The target is an HK97 gp10 family phage protein from Pseudomonas, and the sequence shown may be only one domain of it.

Target sequence: MSIFNEVMQTHDQAQQALKARRADEAAKKTAEIELFVSKVELGFSAVVIPLFEEFVRDAAAYGFAAKLGEYNRKPDNHYISLRIIPIKGSSFGTDASVDSVFAIKAVIATQKVSYLSYFDQRPGIHNGVTSAEYGWQSLNRDQIEKQLKDFLTRSVKSRV

The site is mostly strand. Lys74 and Lys105 give it positive charge, while Val101, Leu116, Tyr118 and Val129 form a greasy patch. A helix contributes Ala96 and Ser97, and a loop runs from Gly124 to Val129. Every structure and every outcome on this page is computed, and nothing has been tested at the bench.

The binder is a 90-residue minibinder. Its first helix lies across the lysines and the greasy patch, and its second strand runs alongside the target near Ala96 to Tyr118. Each mutant below is compared with the parent sequence, meaning the best design so far.

Starting parent sequence: GTQIVIYLDDDFADALDIILAIENYVRREARRNRRISLSSVTIRLIEEDGRLSLRISLGPGIDPDRVRRIIERQLDPEERERFRRELRRQ

In silico complex, binder last:
Amino acid sequence: MSIFNEVMQTHDQAQQALKARRADEAAKKTAEIELFVSKVELGFSAVVIPLFEEFVRDAAAYGFAAKLGEYNRKPDNHYISLRIIPIKGSSFGTDASVDSVFAIKAVIATQKVSYLSYFDQRPGIHNGVTSAEYGWQSLNRDQIEKQLKDFLTRSVKSRV
Amino acid sequence: GTQIVIYLDDDFADALDIILAIENYVRREARRNRRISLSSVTIRLIEEDGRLSLRISLGPGIDPDRVRRIIERQLDPEERERFRRELRRQ
């Protein structure tokens, strides 16, 4: 075997190994994404939506305007939201301002679940968004209840 | 002060993302310029006649073109073209 052929055989073997590694890495990434989407869909349908429905019903029974948004499945993310006006006897459409919004957004590219809260504060105070980010495992009853509790506590305080 | 209005199709999650992106930009600018803070921008989410809008008021020191580019990055192509059209109309 010539020295030229020896060198090129080593090069070709290295190139084949690199190609195989890249294919394996791509297959693992695809599987991770598919698992994440599957877990998010289950978490939203089995945990988030039932708890959001209960929260909205309870808020409405207490006298708050409350509305559940649709579960949206965009290519880049899945999300759902709810909105309340934390004032007894309130109704949507009587005040142009949107008071409080809670949204859960699962971002496929990062494989993270973002928990977003917006509170319309009184004039002269900046209205802002707070956010926290976790894995798909956060789509469980204890975490969602904690997030909703924190959201409600802050929402009623934004009106004082 | 400059005002920017964005009309949304009942997409509260996108609205919140836009707000967060602007706040993060303002926080970064505030690290470099003590005259800038979150009070340099006022953002309200408003619903009138079933139409959701995001209304942004920019104070001194905030570059309106930079904020517009931040908003555009959060929008899909159709939303982005609508936003550009609305800006031209004032």

### Asp11Lys/Asp17Trp

For Asp11Lys/Asp17Trp, the model expects binding to fall, so the parent sequence stays. In the parent, the binder's Asp11, in a loop, forms a salt bridge with target Lys74 and a hydrogen bond to Tyr79. Asp17, on the first helix, pairs with Lys105. Lys11 now sits near Lys74, and Trp17 trades its salt bridge for contact with Lys105 and Leu116. The binder also shifts, and Glu23 loses its hydrogen bond to His126. A likely reason is charge: two acids that matched target lysines are gone, and one has become a lysine.

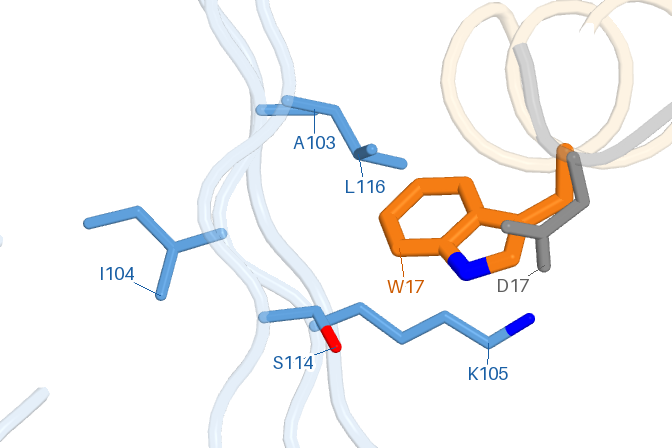
Close-up of Asp17Trp, with the old side chain in gray, the new one in orange and target residues including Lys105 and Leu116 in blue. Throughout, dashed lines are the polar contacts of just the one model drawn; the text follows the consensus of the predictions, so the two can differ.

### Asp11Ser/Leu16Lys

Asp11Ser/Leu16Lys on the target: probable impairment, and a large one. The parent sequence is unchanged. Leu16 is on the first helix, where it fills the greasy patch of Val101, Leu116, Tyr118 and Val129. Asp11 holds Lys74 and Tyr79 as before. The model finds no placement of this mutant that it trusts, so there are no new contacts to read. Lysine's charge is probably a poor fit among those greasy side chains, though the loss of Asp11 may contribute.

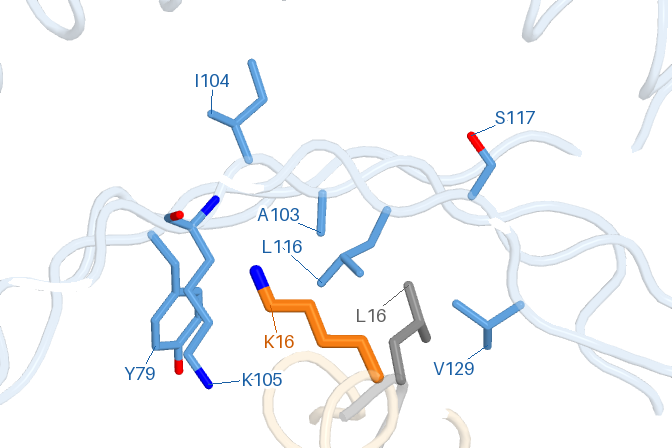
Close-up of Leu16Lys, laid onto the earlier design's pose, near target residues Leu116, Lys105 and Val129.

### Ile43Ser/Leu45Val

Comment attached to Ile43Ser/Leu45Val: seems to hurt binding badly, by prediction. The parent sequence stays. Both residues are on the binder's second strand. Ile43 makes a backbone hydrogen bond to Asn127, while Leu45 pairs backbone to backbone with Val98 and rests its side chain on Val98 and Tyr118. The mutant has no reliable pose. Both swaps shorten a greasy side chain, and serine is polar as well, which may weaken this edge. The pair cannot be separated.

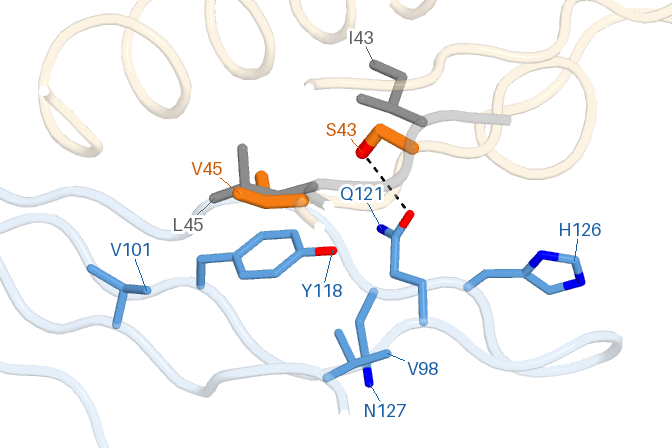
Close-up of Leu45Val and Ile43Ser beside target residues Val98, Tyr118 and Asn127.

### Glu47Leu/Arg85Ala

Glu47Leu/Arg85Ala is likely an improvement, and a large one in the prediction. This mutant becomes the parent sequence. Glu47, on the second strand, starts with a salt bridge to target Arg83. Leu47 gives that up and pairs through its backbone with Thr94. Nearby, Leu45 now pairs with Ala96, and Arg44 exchanges Asp120 for Asp95 as its salt-bridge partner. Arg85, on the third helix, touches nothing on the target before or after. The new strand pairing may account for the gain, but neither swap is tested alone.

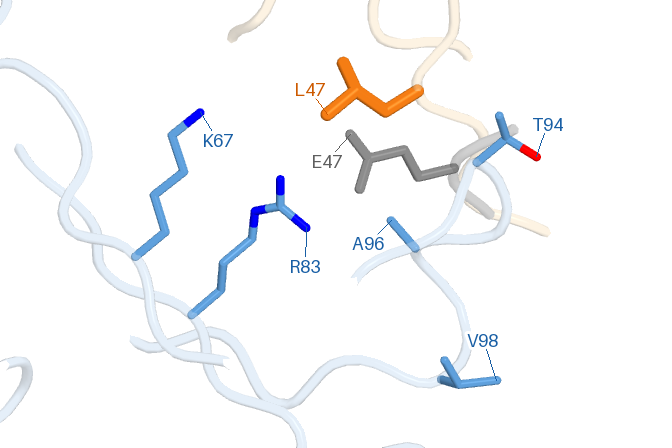
Close-up of Glu47Leu with target residues Arg83, Thr94 and Ala96.

### Phe12Asp/Leu45Arg

In silico, Phe12Asp/Leu45Arg should lower affinity for the target sharply. The parent sequence stays. Phe12 opens the first helix and sits against Arg83, Ala96 and Val101. Leu45 pairs with the backbone of Ala96 and Ser97 and lays its side chain on Ala96. The model has no dependable pose for the mutant, so the fate of these contacts is unknown. One plausible cause is the loss of a large aromatic ring in favor of a small charged group at position 12, but this mutant alone cannot show it.

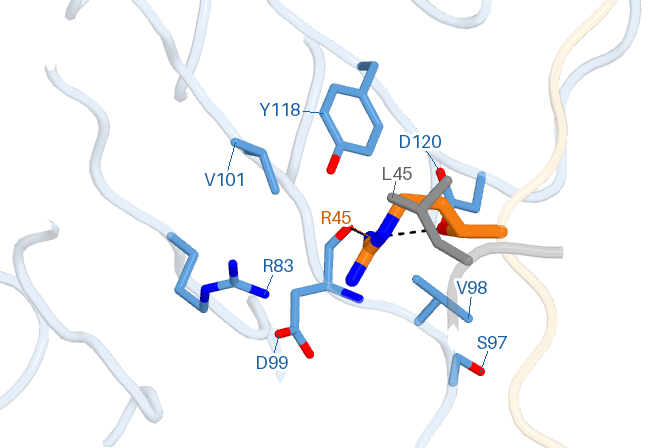
Close-up of Leu45Arg near target residues Ser97, Asp99 and Tyr118.

### Leu45Lys/Leu47Met

For Leu45Lys/Leu47Met, the model expects binding to fall a long way, and the parent sequence stays. Leu45 and Leu47 both pair through their backbones with the target, at Ala96 and Ser97 and at Thr94. In the mutant, Lys45 only grazes Val98 and Asp99, and Met47 only grazes Asp95 and Ala96. The binder shifts, and the salt bridges from Asp11 to Lys74 and from Asp14 to Lys105 disappear. The lost strand pairing and charge pairs fit the result, but do not show which swap is responsible.

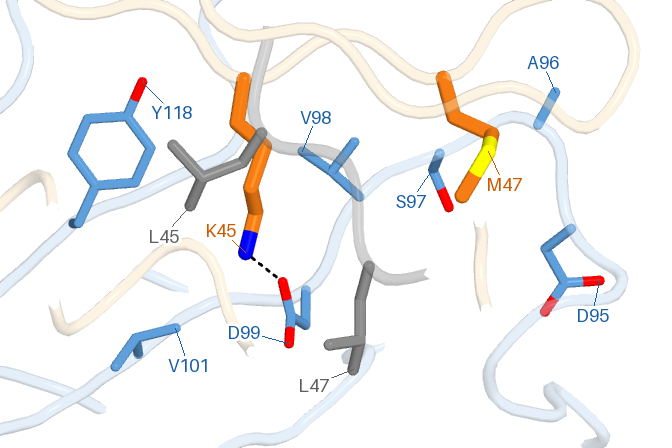
Close-up of Leu45Lys and Leu47Met with target residues Asp95, Ala96 and Val98.

### Asp11Asn/Leu45Arg

Asp11Asn/Leu45Arg on the target: probable improvement. This mutant becomes the parent sequence. Asn11 keeps its contact with Tyr79 but loses the salt bridge to Lys74. Arg45 keeps the strand pairing, adds side-chain hydrogen bonds to the backbone of Ala96, Ser97 and Asp99, and reaches Tyr118. Arginine's long, polar side chain may explain the gain. Leu45Arg also appears in the failed mutant with Phe12Asp, so suspicion there moves toward position 12.

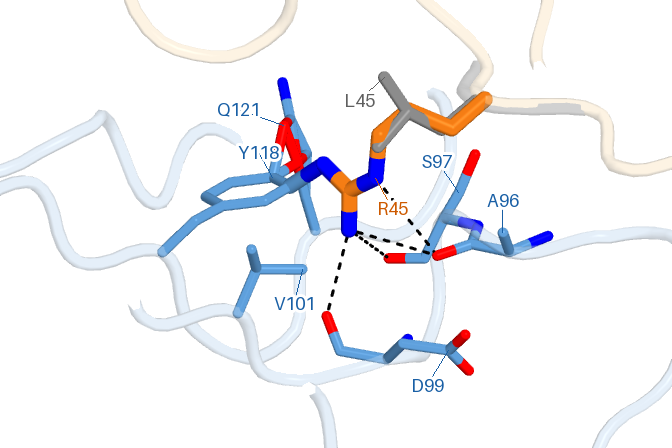
Close-up of Leu45Arg with target residues Ala96, Ser97, Asp99 and Tyr118.

### Phe12Gln/Arg73Glu

Comment attached to Phe12Gln/Arg73Glu: seems to hurt binding severely, in the model's view. The parent sequence stays. Phe12 rests on Arg83 and Val101, while Arg73, on the second helix, has no steady contact with the target. The mutant yields no pose worth reading. Position 12 is the likelier cause, since glutamine replaces an aromatic ring with a polar chain, but Arg73Glu cannot be cleared.

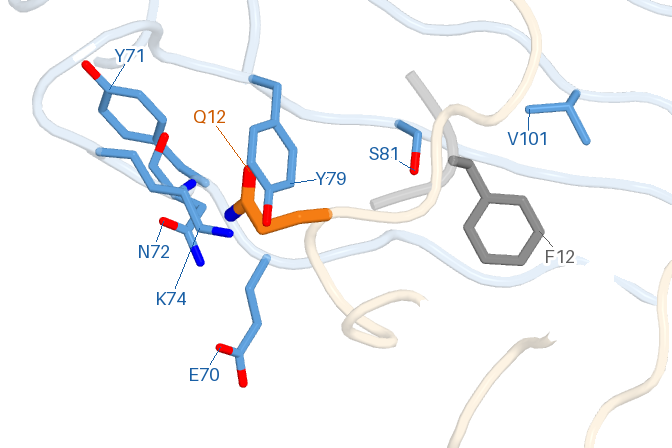
Close-up of Phe12Gln, laid onto the earlier design's pose, near target residues Tyr79, Ser81 and Val101.

### Asn24Arg/Arg45Met

Asn24Arg/Arg45Met is likely an improvement, by prediction, and it becomes the parent sequence. Met45 drops the side-chain hydrogen bonds that Arg45 made, yet keeps the backbone pairing with Ala96 and Ser97 and the contact with Tyr118. Arg24, on the first helix, replaces an asparagine that touches nothing and makes only slight contact with Ser131. Elsewhere, Glu23, Leu38 and Val41 all gain contact with Ile125. Methionine's greasy side chain may suit Ala96 and Tyr118, but the two swaps are not separated.

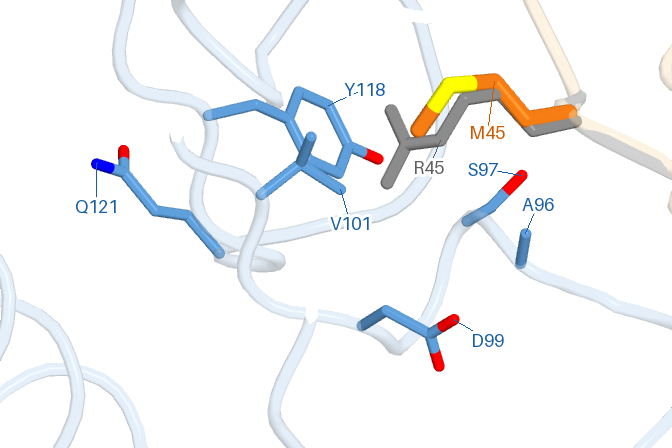
Close-up of Arg45Met with target residues Ala96, Ser97 and Tyr118.

### Ile19Glu/Met45Ser

In silico, Ile19Glu/Met45Ser should lower affinity for the target by a large margin. The parent sequence stays. Ile19, on the first helix, sits on Val129, and Met45 covers Ala96, Ser97 and Tyr118. No credible pose comes out for the mutant. Both swaps replace a greasy side chain with a polar or charged one, a probable mismatch with Val129 and Tyr118, although their shares are unknown.

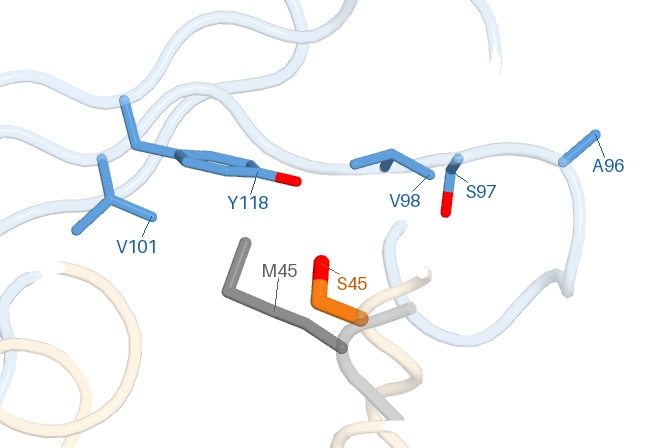
Close-up of Met45Ser with target residues Ala96, Ser97 and Tyr118.

### Ile43Val/Glu79Gln

For Ile43Val/Glu79Gln, the model expects binding to fall, and the parent sequence stays. Val43 keeps the contact with Ile125 that Ile43 makes. Glu79, on the third helix, has a salt bridge with Lys74, whereas Gln79 scarcely reaches it, and neighboring Glu78 loses its own salt bridge to the same lysine. Glutamine has no charge to offer Lys74, which probably matters here, though the slightly smaller valine may also play a part.

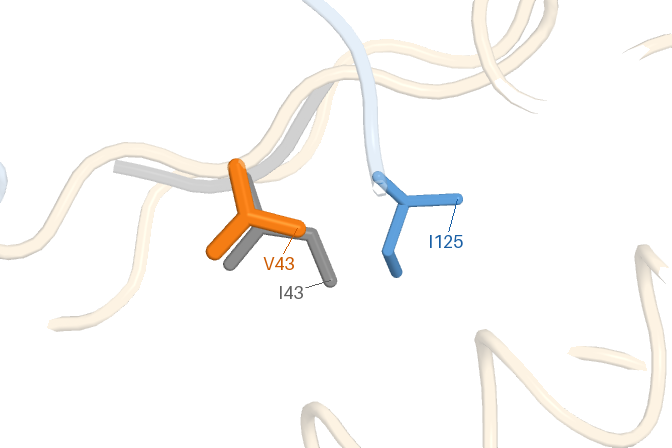
Close-up of Ile43Val against target residue Ile125.

### Leu38Pro/Glu48Val

Leu38Pro/Glu48Val on the target: probable wash. With no predicted gain, the parent sequence stays. Leu38, in a loop, lies on Ile125 and His126. Pro38 gives up the side-chain contacts and forms a backbone-to-backbone hydrogen bond with Ile125 instead. On the second strand, Glu48 rests on Thr94, and Val48 touches it only faintly. The new hydrogen bond may offset what is lost.

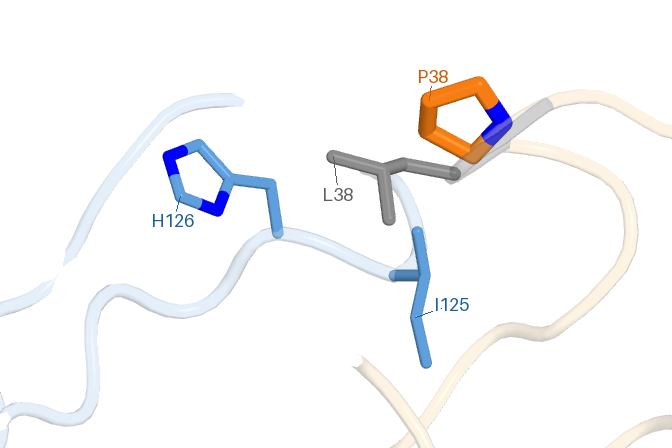
Close-up of Leu38Pro with target residues Ile125 and His126.

### Met45Lys/Glu79Gln

Comment attached to Met45Lys/Glu79Gln: seems to hurt binding heavily, as modelled. The parent sequence stays. Lys45 keeps everything Met45 had and adds a side-chain hydrogen bond to the backbone of Ala96. Gln79 again loses the salt bridge to Lys74, as does Glu78, and Glu23 leaves Ile125. Those losses point the right way, but the contacts at position 45 do not explain so large a drop.

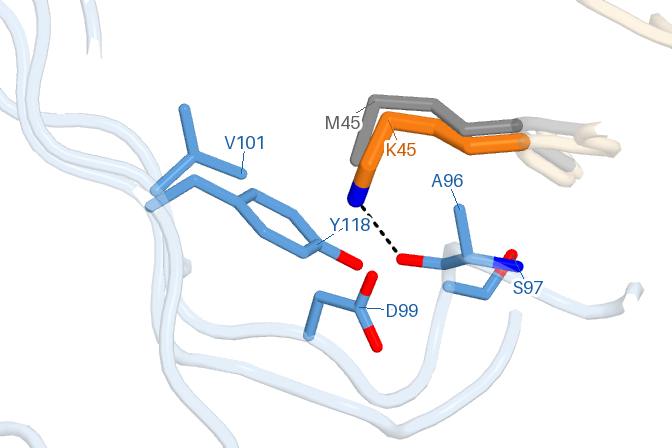
Close-up of Met45Lys with target residues Ala96, Ser97 and Tyr118.

### Asp14Gly/Leu20Ala

Asp14Gly/Leu20Ala is likely a setback, by prediction, and the parent sequence stays. Both positions are on the first helix. Asp14 forms a salt bridge with Lys105, and Gly14 touches nothing. Ala20 still meets Val129, with a smaller side chain than leucine's. Farther away, Ile43 leaves Ile125, and Glu78 and Glu79 both let go of Lys74. Glycine has no side chain to pair with Lys105, which is a likely part of the loss.

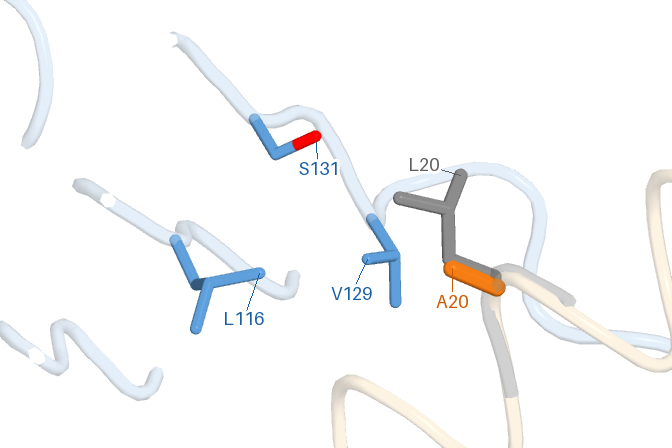
Close-up of Leu20Ala with target residues Leu116, Val129 and Ser131.

### Asp17Arg/Met45Leu

In silico, Asp17Arg/Met45Leu should lower affinity for the target greatly. The parent sequence stays. Asp17 pairs with Lys105 and lies on Leu116, and Arg17 does neither. Leu45 keeps Tyr118 but loses the backbone pairing with Ala96 and Ser97. Asp76, Glu78 and Glu79 all lose Lys74. Arginine probably repels Lys105, as both are positive. Leucine held this strand pairing in earlier parents, so it is not clearly to blame.

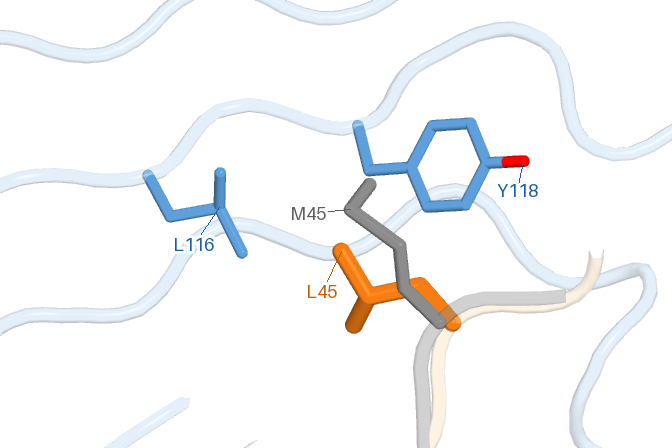
Close-up of Met45Leu, with the old binder laid onto the new pose, near target residues Leu116 and Tyr118.

### Asn11Ile/Leu38Thr

For Asn11Ile/Leu38Thr, the model expects binding to fall steeply, and the parent sequence stays. Ile11 still touches Tyr79, as Asn11 does. Thr38 has only a light touch on Ile125 and loses His126. Glu23 and Val41 also part from Ile125, and Ala13 from Lys105. Threonine is smaller and more polar than leucine, which may loosen the hold on Ile125, but Asn11Ile could share the blame.

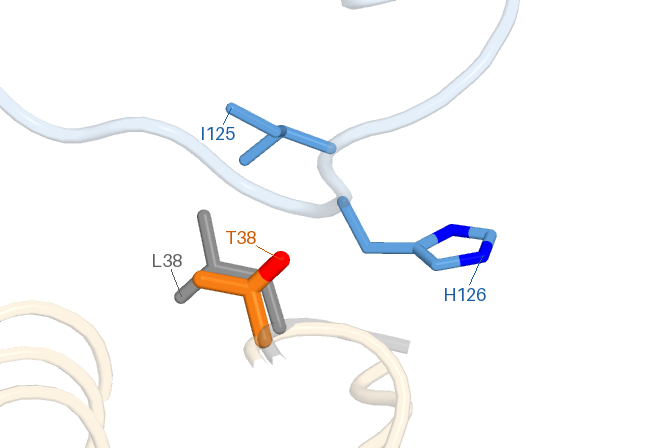
Close-up of Leu38Thr with target residues Ile125 and His126.

### Phe12Asn/Leu16Trp

Phe12Asn/Leu16Trp on the target: probable impairment, again large. The parent sequence stays. Trp16 gains a hydrogen bond to Tyr79 and touches more of the target, including Ala103 and Ser117, but loses Val129. Asn12 leaves Arg83 and Val101 for faint contact with Asn72, Lys74 and Tyr79. The whole binder shifts, and Asp14 loses Lys105. The small polar asparagine probably cannot replace the phenylalanine ring, and the extra contacts from tryptophan do not rescue the prediction.

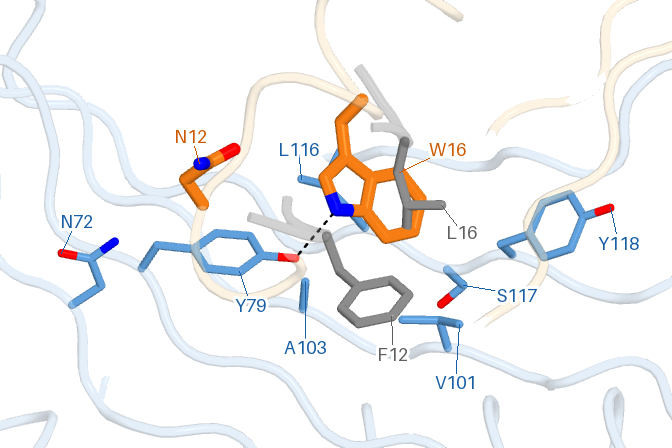
Close-up of Leu16Trp and Phe12Asn with target residues Tyr79, Val101 and Leu116.

### Asn11Asp/Asp14Glu

Comment attached to Asn11Asp/Asp14Glu: seems to hurt binding, by prediction, so the parent sequence stays. Asp11 regains the salt bridge to Lys74 and the hydrogen bond to Tyr79. Glu14, though still acidic, loses the salt bridge to Lys105 and just brushes Lys74. Val41 and Ile43 both lose contact with Ile125. Glutamate's longer side chain may fit less well opposite Lys105, and the restored Asp11 contacts do not make up the difference.

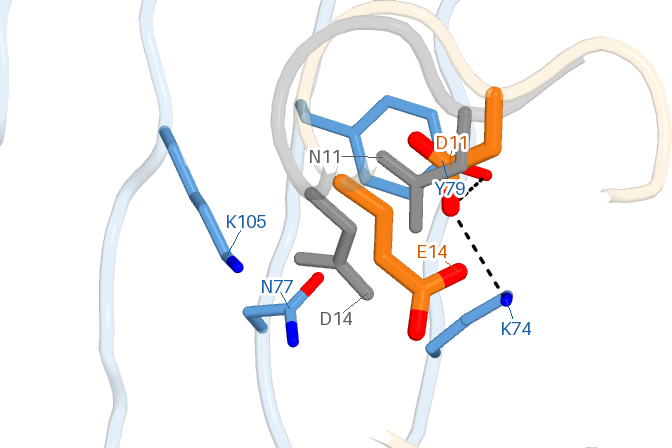
Close-up of Asn11Asp and Asp14Glu with target residues Lys74, Tyr79 and Lys105.

### The best design

The best design is the Asn24Arg/Arg45Met mutant, predicted to bind far better than the starting sequence. It differs from the start by Asp11Asn, Asn24Arg, Leu45Met, Glu47Leu and Arg85Ala.

Final sequence: GTQIVIYLDDNFADALDIILAIERYVRREARRNRRISLSSVTIRMILEDGRLSLRISLGPGIDPDRVRRIIERQLDPEERERFRAELRRQ

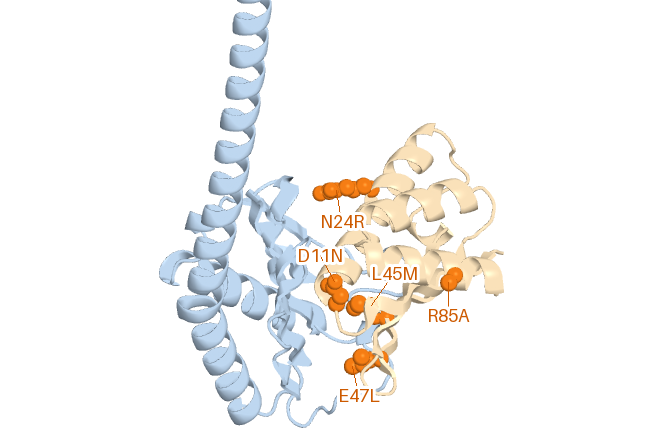
The whole final complex, with the target in pale blue, the binder in pale orange and the side chains that differ from the start as orange spheres.

### What this target wants from a binder

The predictions favor a greasy face on the binder's first helix. Phe12 belongs against Arg83 and Val101: aspartate, glutamine and asparagine all come with large predicted losses, each alongside another swap. Leu16 suits the patch from Val101 to Val129, where neither lysine nor tryptophan helps its mutant. Ile19 and Leu20 are best kept greasy against Val129.

Acids suit the lysines. Asp14 and Asp17 pair with Lys105, and Glu78 and Glu79 with Lys74. Mutants that remove or alter these acids at 14, 17 or 79 all fare worse in the model. Position 11 is less simple: asparagine arrives with a gain although it gives up a salt bridge.

On the second strand, backbone pairing with Thr94, Ala96 and Ser97 matters alongside the side chains. Leucine at 47 and methionine at 45 are in the best design. Arginine at 45 also came with a gain, but lysine and serine came with large losses, so positive charge alone does not settle that position. Ile43 and Leu38 favor greasy contact with Ile125, though proline at 38 looks tolerable.

The things to avoid are positive charge facing Lys74 or Lys105, polar swaps in the greasy patch, and trust in added contacts alone. Because swaps were always made in pairs, each of these lessons is a lead rather than a proof.